A binder for this site on the dCTP deaminase of Acidianus ambivalens faces a mixed chemical problem. The strands offer nonpolar side chains, including phenylalanine, methionine and isoleucine, while the loops and helical residues beside them carry arginines, serines and a glutamate. Covering such a surface strips water from polar and nonpolar groups alike, and the polar ones then need new partners.

The target sequence: MILGDRDLKYYLEKGWIVISPLTQDTIRENGVDLRVGGEIARFKKTDEIYEDGKDPRSFYEIEKGDEFIIYPNEHVLLVTEEYVKLPNDVMAFVNLRSSFARLGLFVPPTIVDAGFEGQLTIEVLGSAFPVKIKRGTRFLHLIFARTLTPVENPYHGKYQGQQGVTLPKFKFR

The starting design, a helical minibinder of 63 residues: QNYSDESFRELYRELMQAYRRAKARADDDDDDDEADALKNASYQLAHANGEDPEEAFDYFASQ

Modelled complex:
């Protein structure tokens, strides 16, 4: 079942779905729009070889701010302003809003698993020209799908409860 | 083991109904964003179910 605007308002009122902060522009007919948060992670240009399972932090630069320029052909990580919590019977499809897709930005296909809680970290590939994006700009559209029954194995992964731009996590060595 | 064909069809039909409603509205530019997002979700669902996304979309669009 796809959650429409009335369903989303009900789930939010009951606290079953949490989206914080919530604004008048958040709820759409068939989902919600999420906004650009205050952090960007850029990939460092380096000849250093990343080894499987190592801490990747040295390959990234994290910037905080109220606006960011995504340079041509740059691959970045953005974070949502909103913190979301999904119940065990709701998942979401994540989409880049068409306005940004038509500017040549690309977000790989991704979903939010049922039971997930946190801010979303989203991969964004830059356009052929520099694109400035401001904190608070609506850039994602999420479509929520309800399962007929709660999932048996809700999300308990390494990104649960994540806040800010979250870099890849691996097992301890 | 298997994702049910019936469950896949039911969710896909709901996505298609929402897509058709969003596509049919002519008075809101934000409706194009939702139609595109619903089409993309349909493709993701078909791919996750081991189906060809374009073939599934054409099939269910003809229903």

Every structure and binding outcome here comes from prediction, and none has been measured. Each trial applies script-chosen substitutions to the baseline, meaning the best design so far. Substitutions always name binder residues, and target residues are labelled as such. The starting design cannot be placed on the target with confidence.

Trial 1 makes K23L+A37F+Q44A, the first in helix 1 and the others in helix 2. None of the old residues has contacts that can be trusted. With these substitutions, predicted binding weakens. The placement stays uncertain, so the loss cannot be traced to any one of the three moves toward a less polar surface.

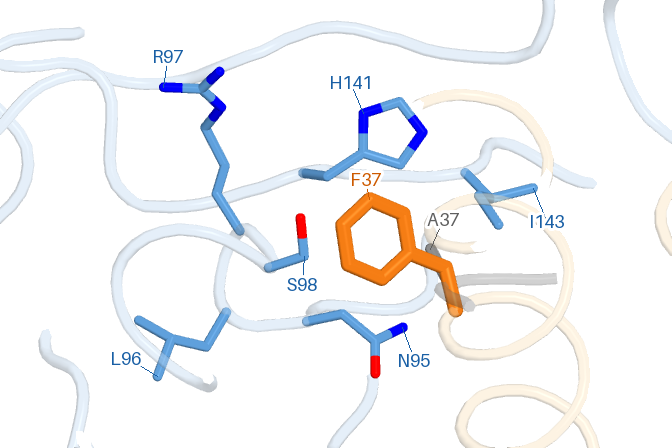
A37F is shown near target N95, R97, S98 and H141, with the old side chain gray, the new one orange and target residues blue. Each close-up shows one of several predicted models, with close polar atoms joined by dashes; the text counts only contacts that most of the models share.

Trial 2 takes Q44A alone, trimming a helix 2 glutamine with no known partner to a methyl group. Q44A may make the binder less potent than the baseline, by prediction. There is still no reliable pose to explain why, but this time the cost belongs to a single substitution.

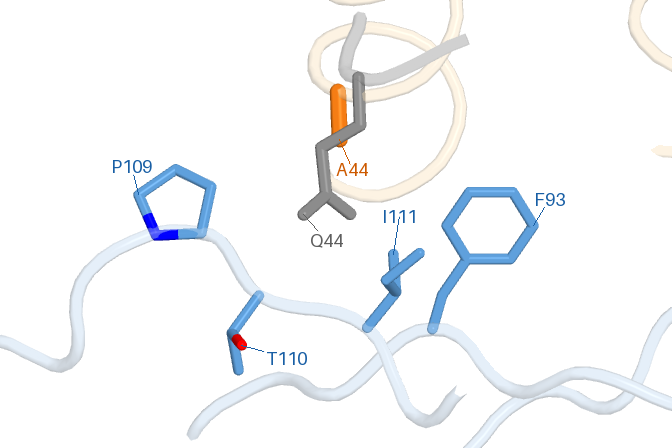
Q44A is shown with target F93, P109, T110 and I111.

Trial 3 makes L38N, exchanging a helix 2 leucine, its contacts also undefined, for a small polar amide. Honestly, the L38N mutant looks like a wash in the model. It too lacks a dependable placement, so the tie says little about what this position would need in a formed interface. The leucine stays.

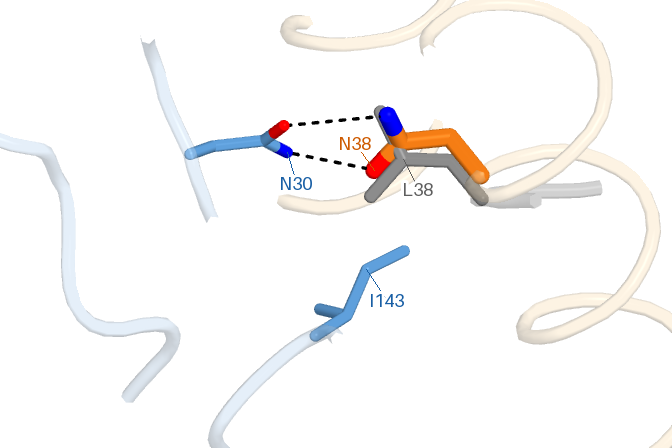
L38N is shown with target N30 and I143.

Trial 4 makes A37V in helix 2, where the alanine has no assignable contacts. With A37V, computed binding weakens. The pose remains unresolved. Valine branches at its beta carbon and suits a helix less well than alanine, which could account for the loss.

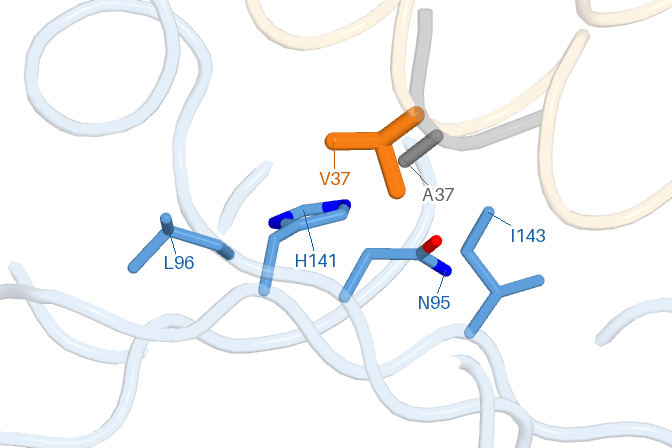
A37V is shown with target N95, L96, H141 and I143.

Trial 5 makes E34L, replacing an acid early in helix 2, with no established partner, by a nonpolar side chain. E34L is predicted to leave the binder less potent at binding the target. No credible complex emerges to explain this, and the starting design remains the baseline.

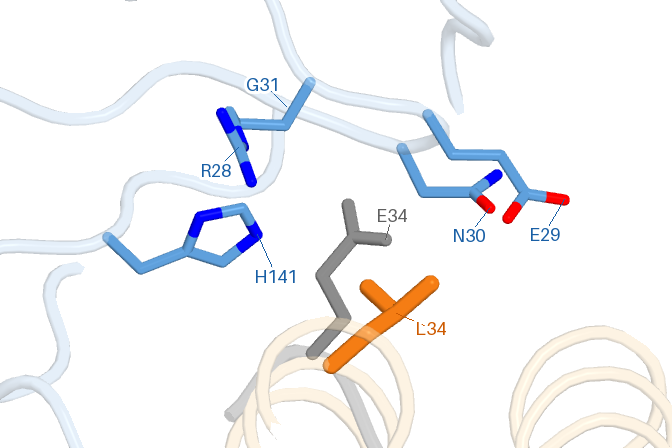
E34L is shown with target R28, E29, N30 and H141.

Trial 6 makes A18L+A48M, enlarging an alanine in helix 1 and another in helix 2, neither with defined contacts. The double mutant looks like a large improvement in predicted binding and becomes the baseline. The binder now takes a definite position, with its L18 against target I2 and its M48 against target I111. The longer side chains probably reach nonpolar patches that alanine cannot, giving each helix an anchor. Their separate shares of the gain are unknown.

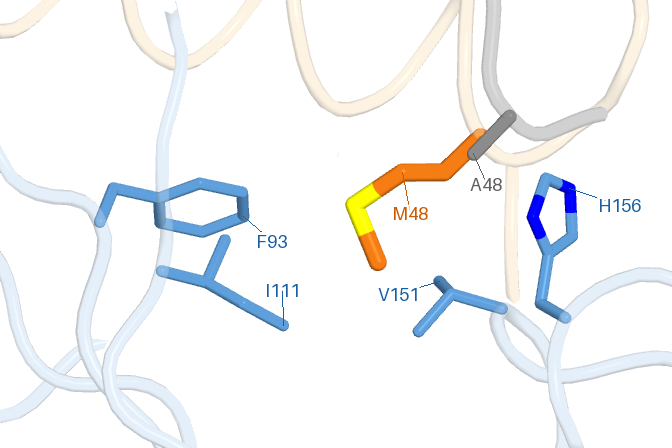
A48M is shown with target F93, I111, V151 and H156.

Trial 7 makes S7E+D28Q+H47R, in helix 1, the following loop and helix 2. None of the old residues touches the target consistently. With these three, modelled binding improves slightly, and all are carried forward. Binder E7 rests on target L148, binder R47 grazes target P109, and binder Q28 stays free. In the loop, binder D31 gains a salt bridge to target R28, while binder D33 loses a hydrogen bond to target S98. The small gain may reflect the new contacts or the readjusted loop.

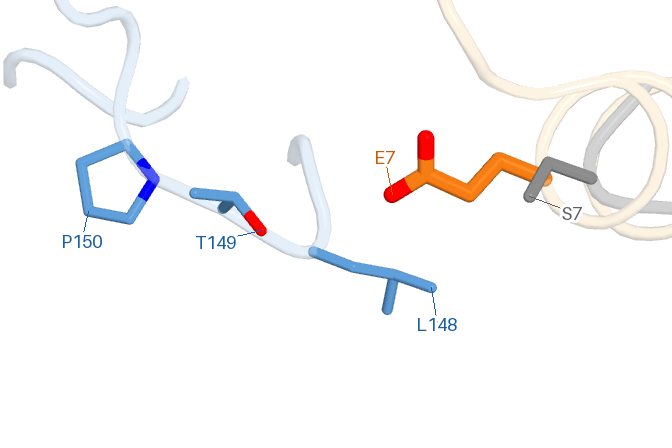
S7E is shown with target L148, T149 and P150.

Trial 8 makes Q17E+D33N+N40G. Binder Q17, in helix 1, has no lasting contact, and binder N40, in helix 2, only brushes target N95. The binder's loop residue D33 forms salt bridges with target R28 and R97 and a hydrogen bond to the backbone of target S98. The combination is predicted to leave the binder about equally potent, and it is not kept. Binder N33 gives up the salt bridges but still lies against target R97 and hydrogen bonds with target S98 and S99. That may be an even trade, or a gain may be masked by glycine loosening the helix.

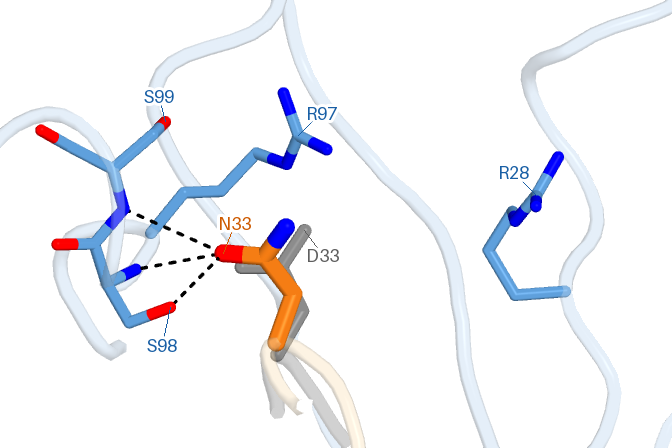
D33N is shown with target R28, R97, S98 and S99.

Trial 9 makes Y12M+D33N+N49Y. Binder D33 starts with the same salt bridges, while binder Y12 in helix 1 and N49 in helix 2 have no regular target partners. This mutant looks like an improvement in the prediction and becomes the baseline. Binder N33 sits against target R97 and hydrogen bonds with target S98, and binder M12 and Y49 remain off the interface. A neutral amide may relieve charge crowding in the aspartate-rich loop, though the other two substitutions could help through the binder's own fold.

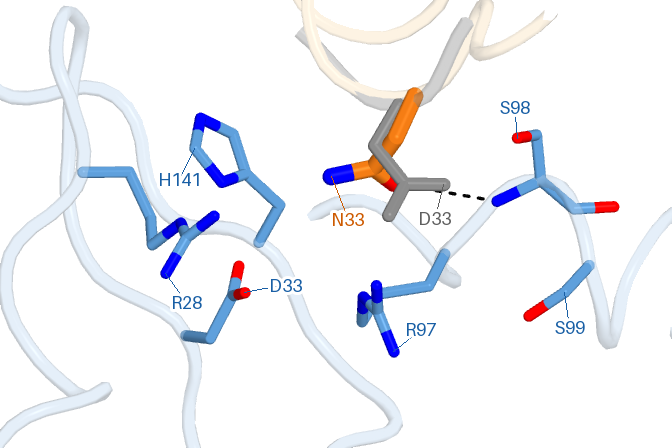
D33N is shown with target R28, D33, R97 and S98.

Trial 10 makes the reversion E7S. In the baseline, this helix 1 glutamate leans on target T147 and hydrogen bonds to the backbone of target L148. With E7S, predicted binding holds steady, and the baseline keeps its glutamate. Serine makes neither contact, while other packing appears, including binder L18 on target N30. The glutamate's contacts seem either cheap to lose or easy to replace.

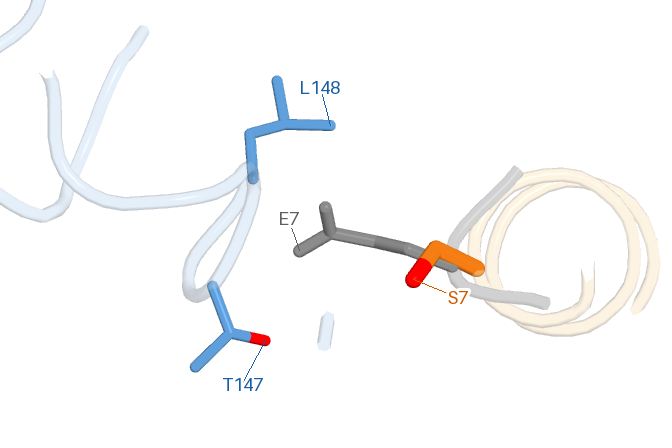
E7S is shown with target T147 and L148.

Trial 11 makes L38K, at a helix 2 leucine now lying against target N30 and I143. L38K is predicted to render the binder far less potent than the baseline. Lysine still reaches target I143 but loses target N30, and the salt bridge from binder R25 to target E29 breaks. Partly burying a charge against isoleucine is the likely cost. The polar L38N was probably tolerated in trial 3 because that design had no settled interface to disturb.

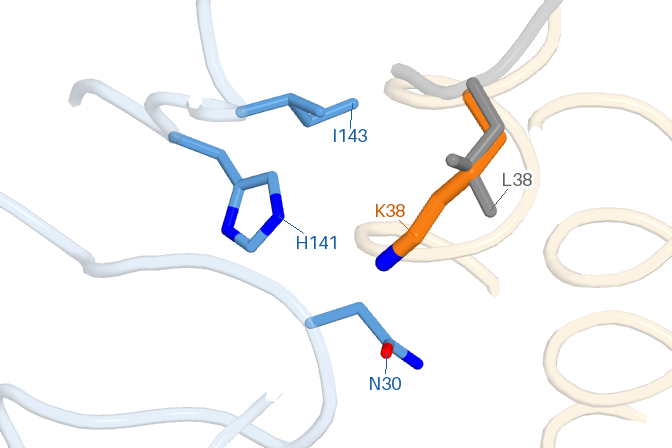
L38K is shown with target N30, H141 and I143.

Trial 12 makes E7S+L18A+N33D, restoring three starting residues. Binder E7 contacts target T147 and L148, binder L18 covers target I2, and binder N33 engages target R97 and S98. Honestly, the triple mutant looks like a step backward in the model. Binder A18 loses target I2 and only skims target N30. Binder D33 recovers its salt bridges to target R28 and R97, while binder D36 loses one to target R102. Since E7S alone changes little, the shortened anchor, the restored charge or both are the likelier causes.

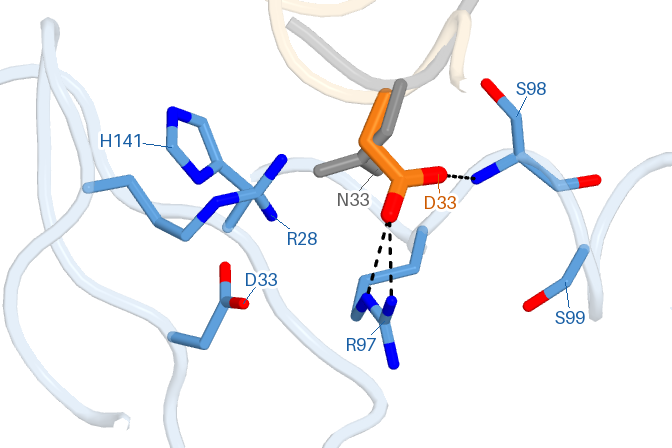
N33D is shown with target R28, R97, S98 and S99.

Trial 13 makes E14F+L18T+D36Q. In helix 1, binder E14 hydrogen bonds to the backbone of target M1 and I2, and binder L18 presses on target I2. In helix 2, binder D36 pairs with target R102. With these substitutions, computed binding weakens sharply. Binder F14 touches target M1 but cannot make the hydrogen bonds, binder T18 meets target N30 instead of I2, and binder Q36 finds no partner. A looser hold on the target's N-terminus plausibly matters, but the salt bridge disappears at the same time.

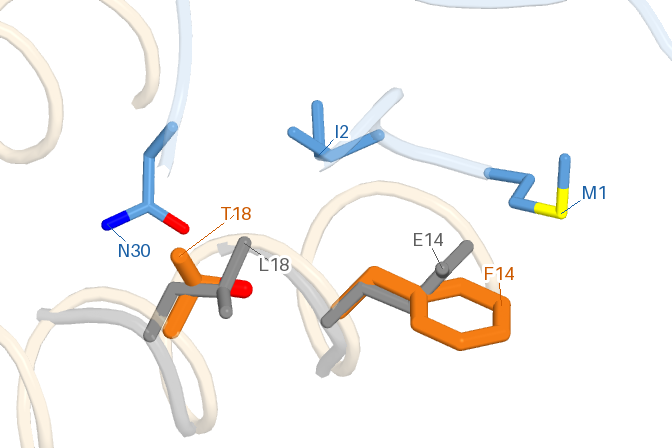
E14F and L18T are shown with target M1, I2 and N30.

Trial 14 makes D5N+N33D+N40G. Binder D5, in the opening loop, has no stable contact, binder N33 engages target R97 and S98, and binder N40 lightly meets target N95. By prediction, the set may make the binder less potent. Binder N5 stays free and binder G40 keeps the marginal contact, while binder D33 gains a salt bridge to target R97 and binder D31 and E34 both pair with target R28. The added ion pairs may not repay the cost of desolvating them, and glycine in a helix is a second suspect.

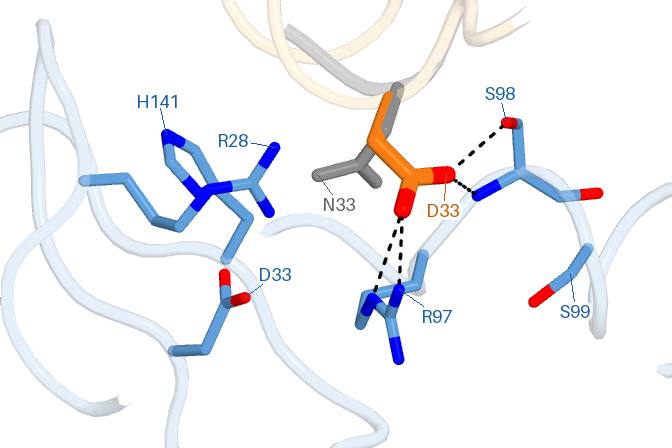
N33D is shown with target R28, D33, R97 and H141.

Trial 15 makes E14M+D36T, replacing the glutamate that bonds to the backbone of target M1 and I2 and the aspartate that pairs with target R102. This mutant looks like a step backward for predicted binding. Binder M14 lies across target M1 and I2 without the hydrogen bonds, and binder T36 just reaches target S98. As in trial 13, nonpolar packing seems a poor substitute for the glutamate's bonds, although both trials also change binder position 36.

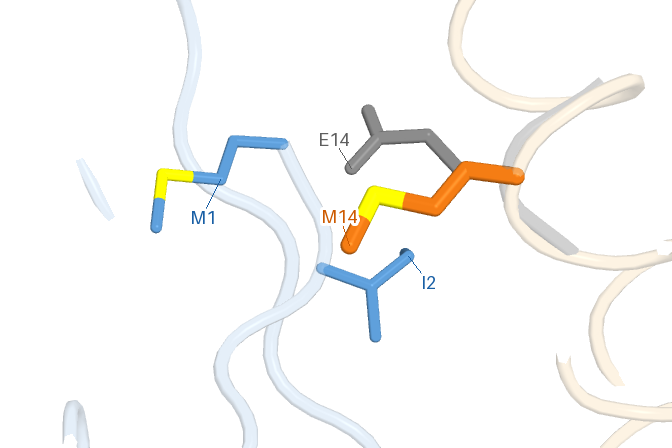
E14M is shown with target M1 and I2.

Trial 16 makes A37Y, at a helix 2 alanine nestled against target N95, H141 and I143. With A37Y, modelled binding improves, and the tyrosine joins the baseline. It packs against target N95, R97 and H141 and hydrogen bonds to both the backbone and side chain of target S98. The loop rearranges too, with the backbone of binder D30 bonding to target R102 and that of binder D31 to the backbone of target S98. Tyrosine probably suits this spot by combining a broad ring with a polar tip. The phenylalanine and valine tried earlier lack that hydroxyl, but they entered a design with no settled pose, so the comparison is loose.

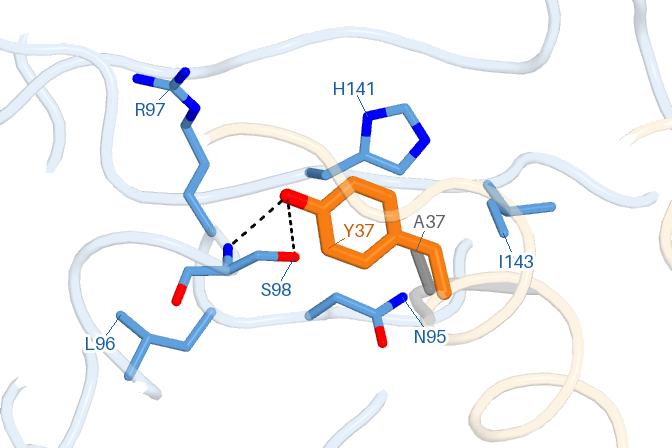
A37Y is shown with target N95, R97, S98 and H141.

Trial 17 tests N33D alone, at a loop asparagine whose backbone now hydrogen bonds to target S98. N33D is expected to make the binder less potent than the baseline. The aspartate bonds to target S98 and gains a salt bridge with target R102, but binder E7 loses contacts with target T147 and L148, and binder L18 leaves target N30. This isolates a preference for asparagine in this background. Another charge may pull the acidic loop into an arrangement that seats helix 1 less well.

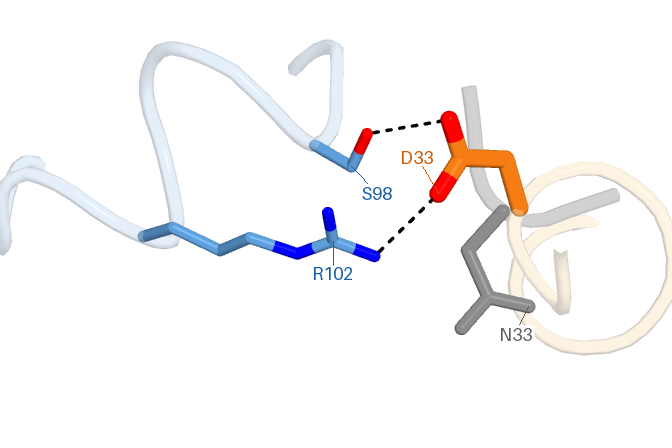
N33D is shown with target S98 and R102.

Trial 18 makes D31Q. This loop aspartate rests on target S99 and shares backbone-to-backbone hydrogen bonds with target S98 and S99. Honestly, the D31Q mutant looks like a step backward in the prediction. The glutamine's backbone bonds to target R102 instead, and binder Y37 loses its bond to the side chain of target S98. Binder D30 gains a salt bridge to target R97 but also approaches the like-charged target D33. The short aspartate probably helps shape the loop so that its backbone can meet the serines.

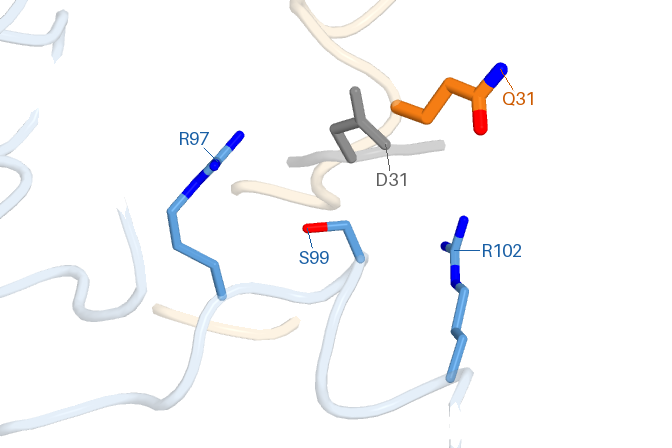
D31Q is shown with target R97, S99 and R102.

Trial 19 makes R25N+N33D+E54R. Binder R25 in helix 1 forms a salt bridge with target E29, the backbone of binder N33 bonds to target S98, and binder E54 in helix 3 has no persistent contact. With these substitutions, predicted binding weakens. Binder N25 loses the salt bridge, binder R54 gains no partner, and binder D33 engages target S98 and R102. The binder shifts on the target, and its D30 and D31 lose backbone bonds. N33D is already unfavorable alone, so any added cost from the other two is uncertain.

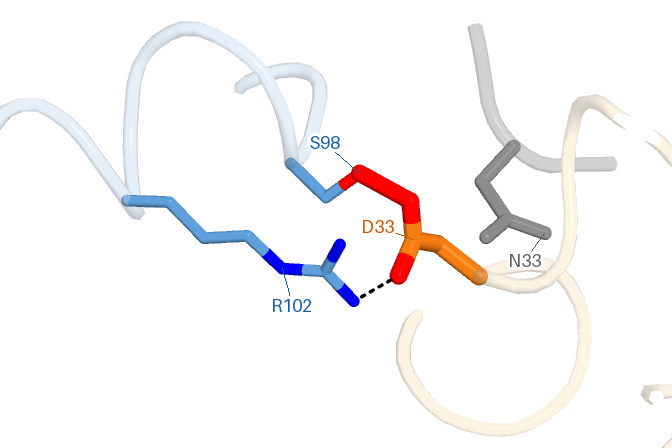
N33D is shown beside target S98 and R102.

The best design is the one from trial 16, carrying S7E+Y12M+A18L+D28Q+D33N+A37Y+H47R+A48M+N49Y. It is predicted to bind far better than the start, through a confidently modelled interface.

Its sequence: QNYSDEEFRELMRELMQLYRRAKARADQDDDDNEADYLKNASYQLARMYGEDPEEAFDYFASQ

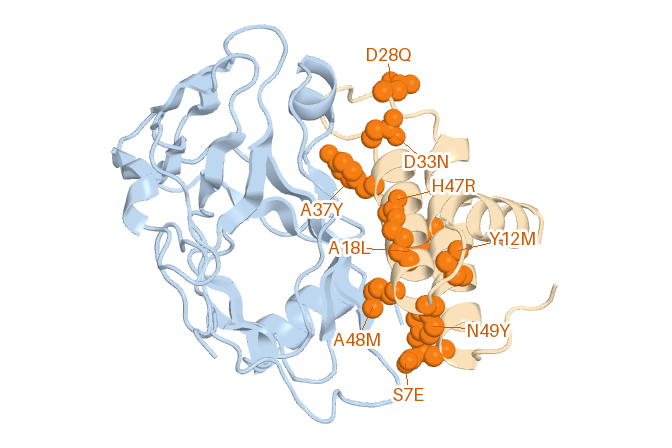
The final complex is shown with the target pale blue, the binder pale orange and the side chains that differ from the start as orange spheres.

For this target, the predictions favor nonpolar anchors on both contacting helices. Binder L18 on target I2 and binder M48 on target M91 and I111 arrive together with the largest gain. Binder L38 on target I143 is best kept nonpolar, and lysine there is very costly. Binder L11 and L15 on target M1 and I2, and binder A41 and L45 on target F93, complete this face but are untested.

Around those anchors, the predictions favor well-placed hydrogen bonds. The clearest case is tyrosine at binder position 37, reaching target S98. Binder Q44, which meets target F93 and the backbone of target T110, and binder E34, which bonds to target N30, look worth keeping, though they are tested only in the starting design. Binder E14 at the target's N-terminus and binder D36 also look worth keeping, with the caveat that they are only replaced together. Binder position 7 accepts serine about as well as glutamate.

In the binder's loop, the predictions favor aspartate at 31 and neutral asparagine at 33, with the backbone meeting target S98, S99 and R102. They argue against shrinking the anchors, charging the nonpolar face, or placing an acid at binder position 33 just because target arginines lie nearby, since the salt bridges form and modelled binding still falls.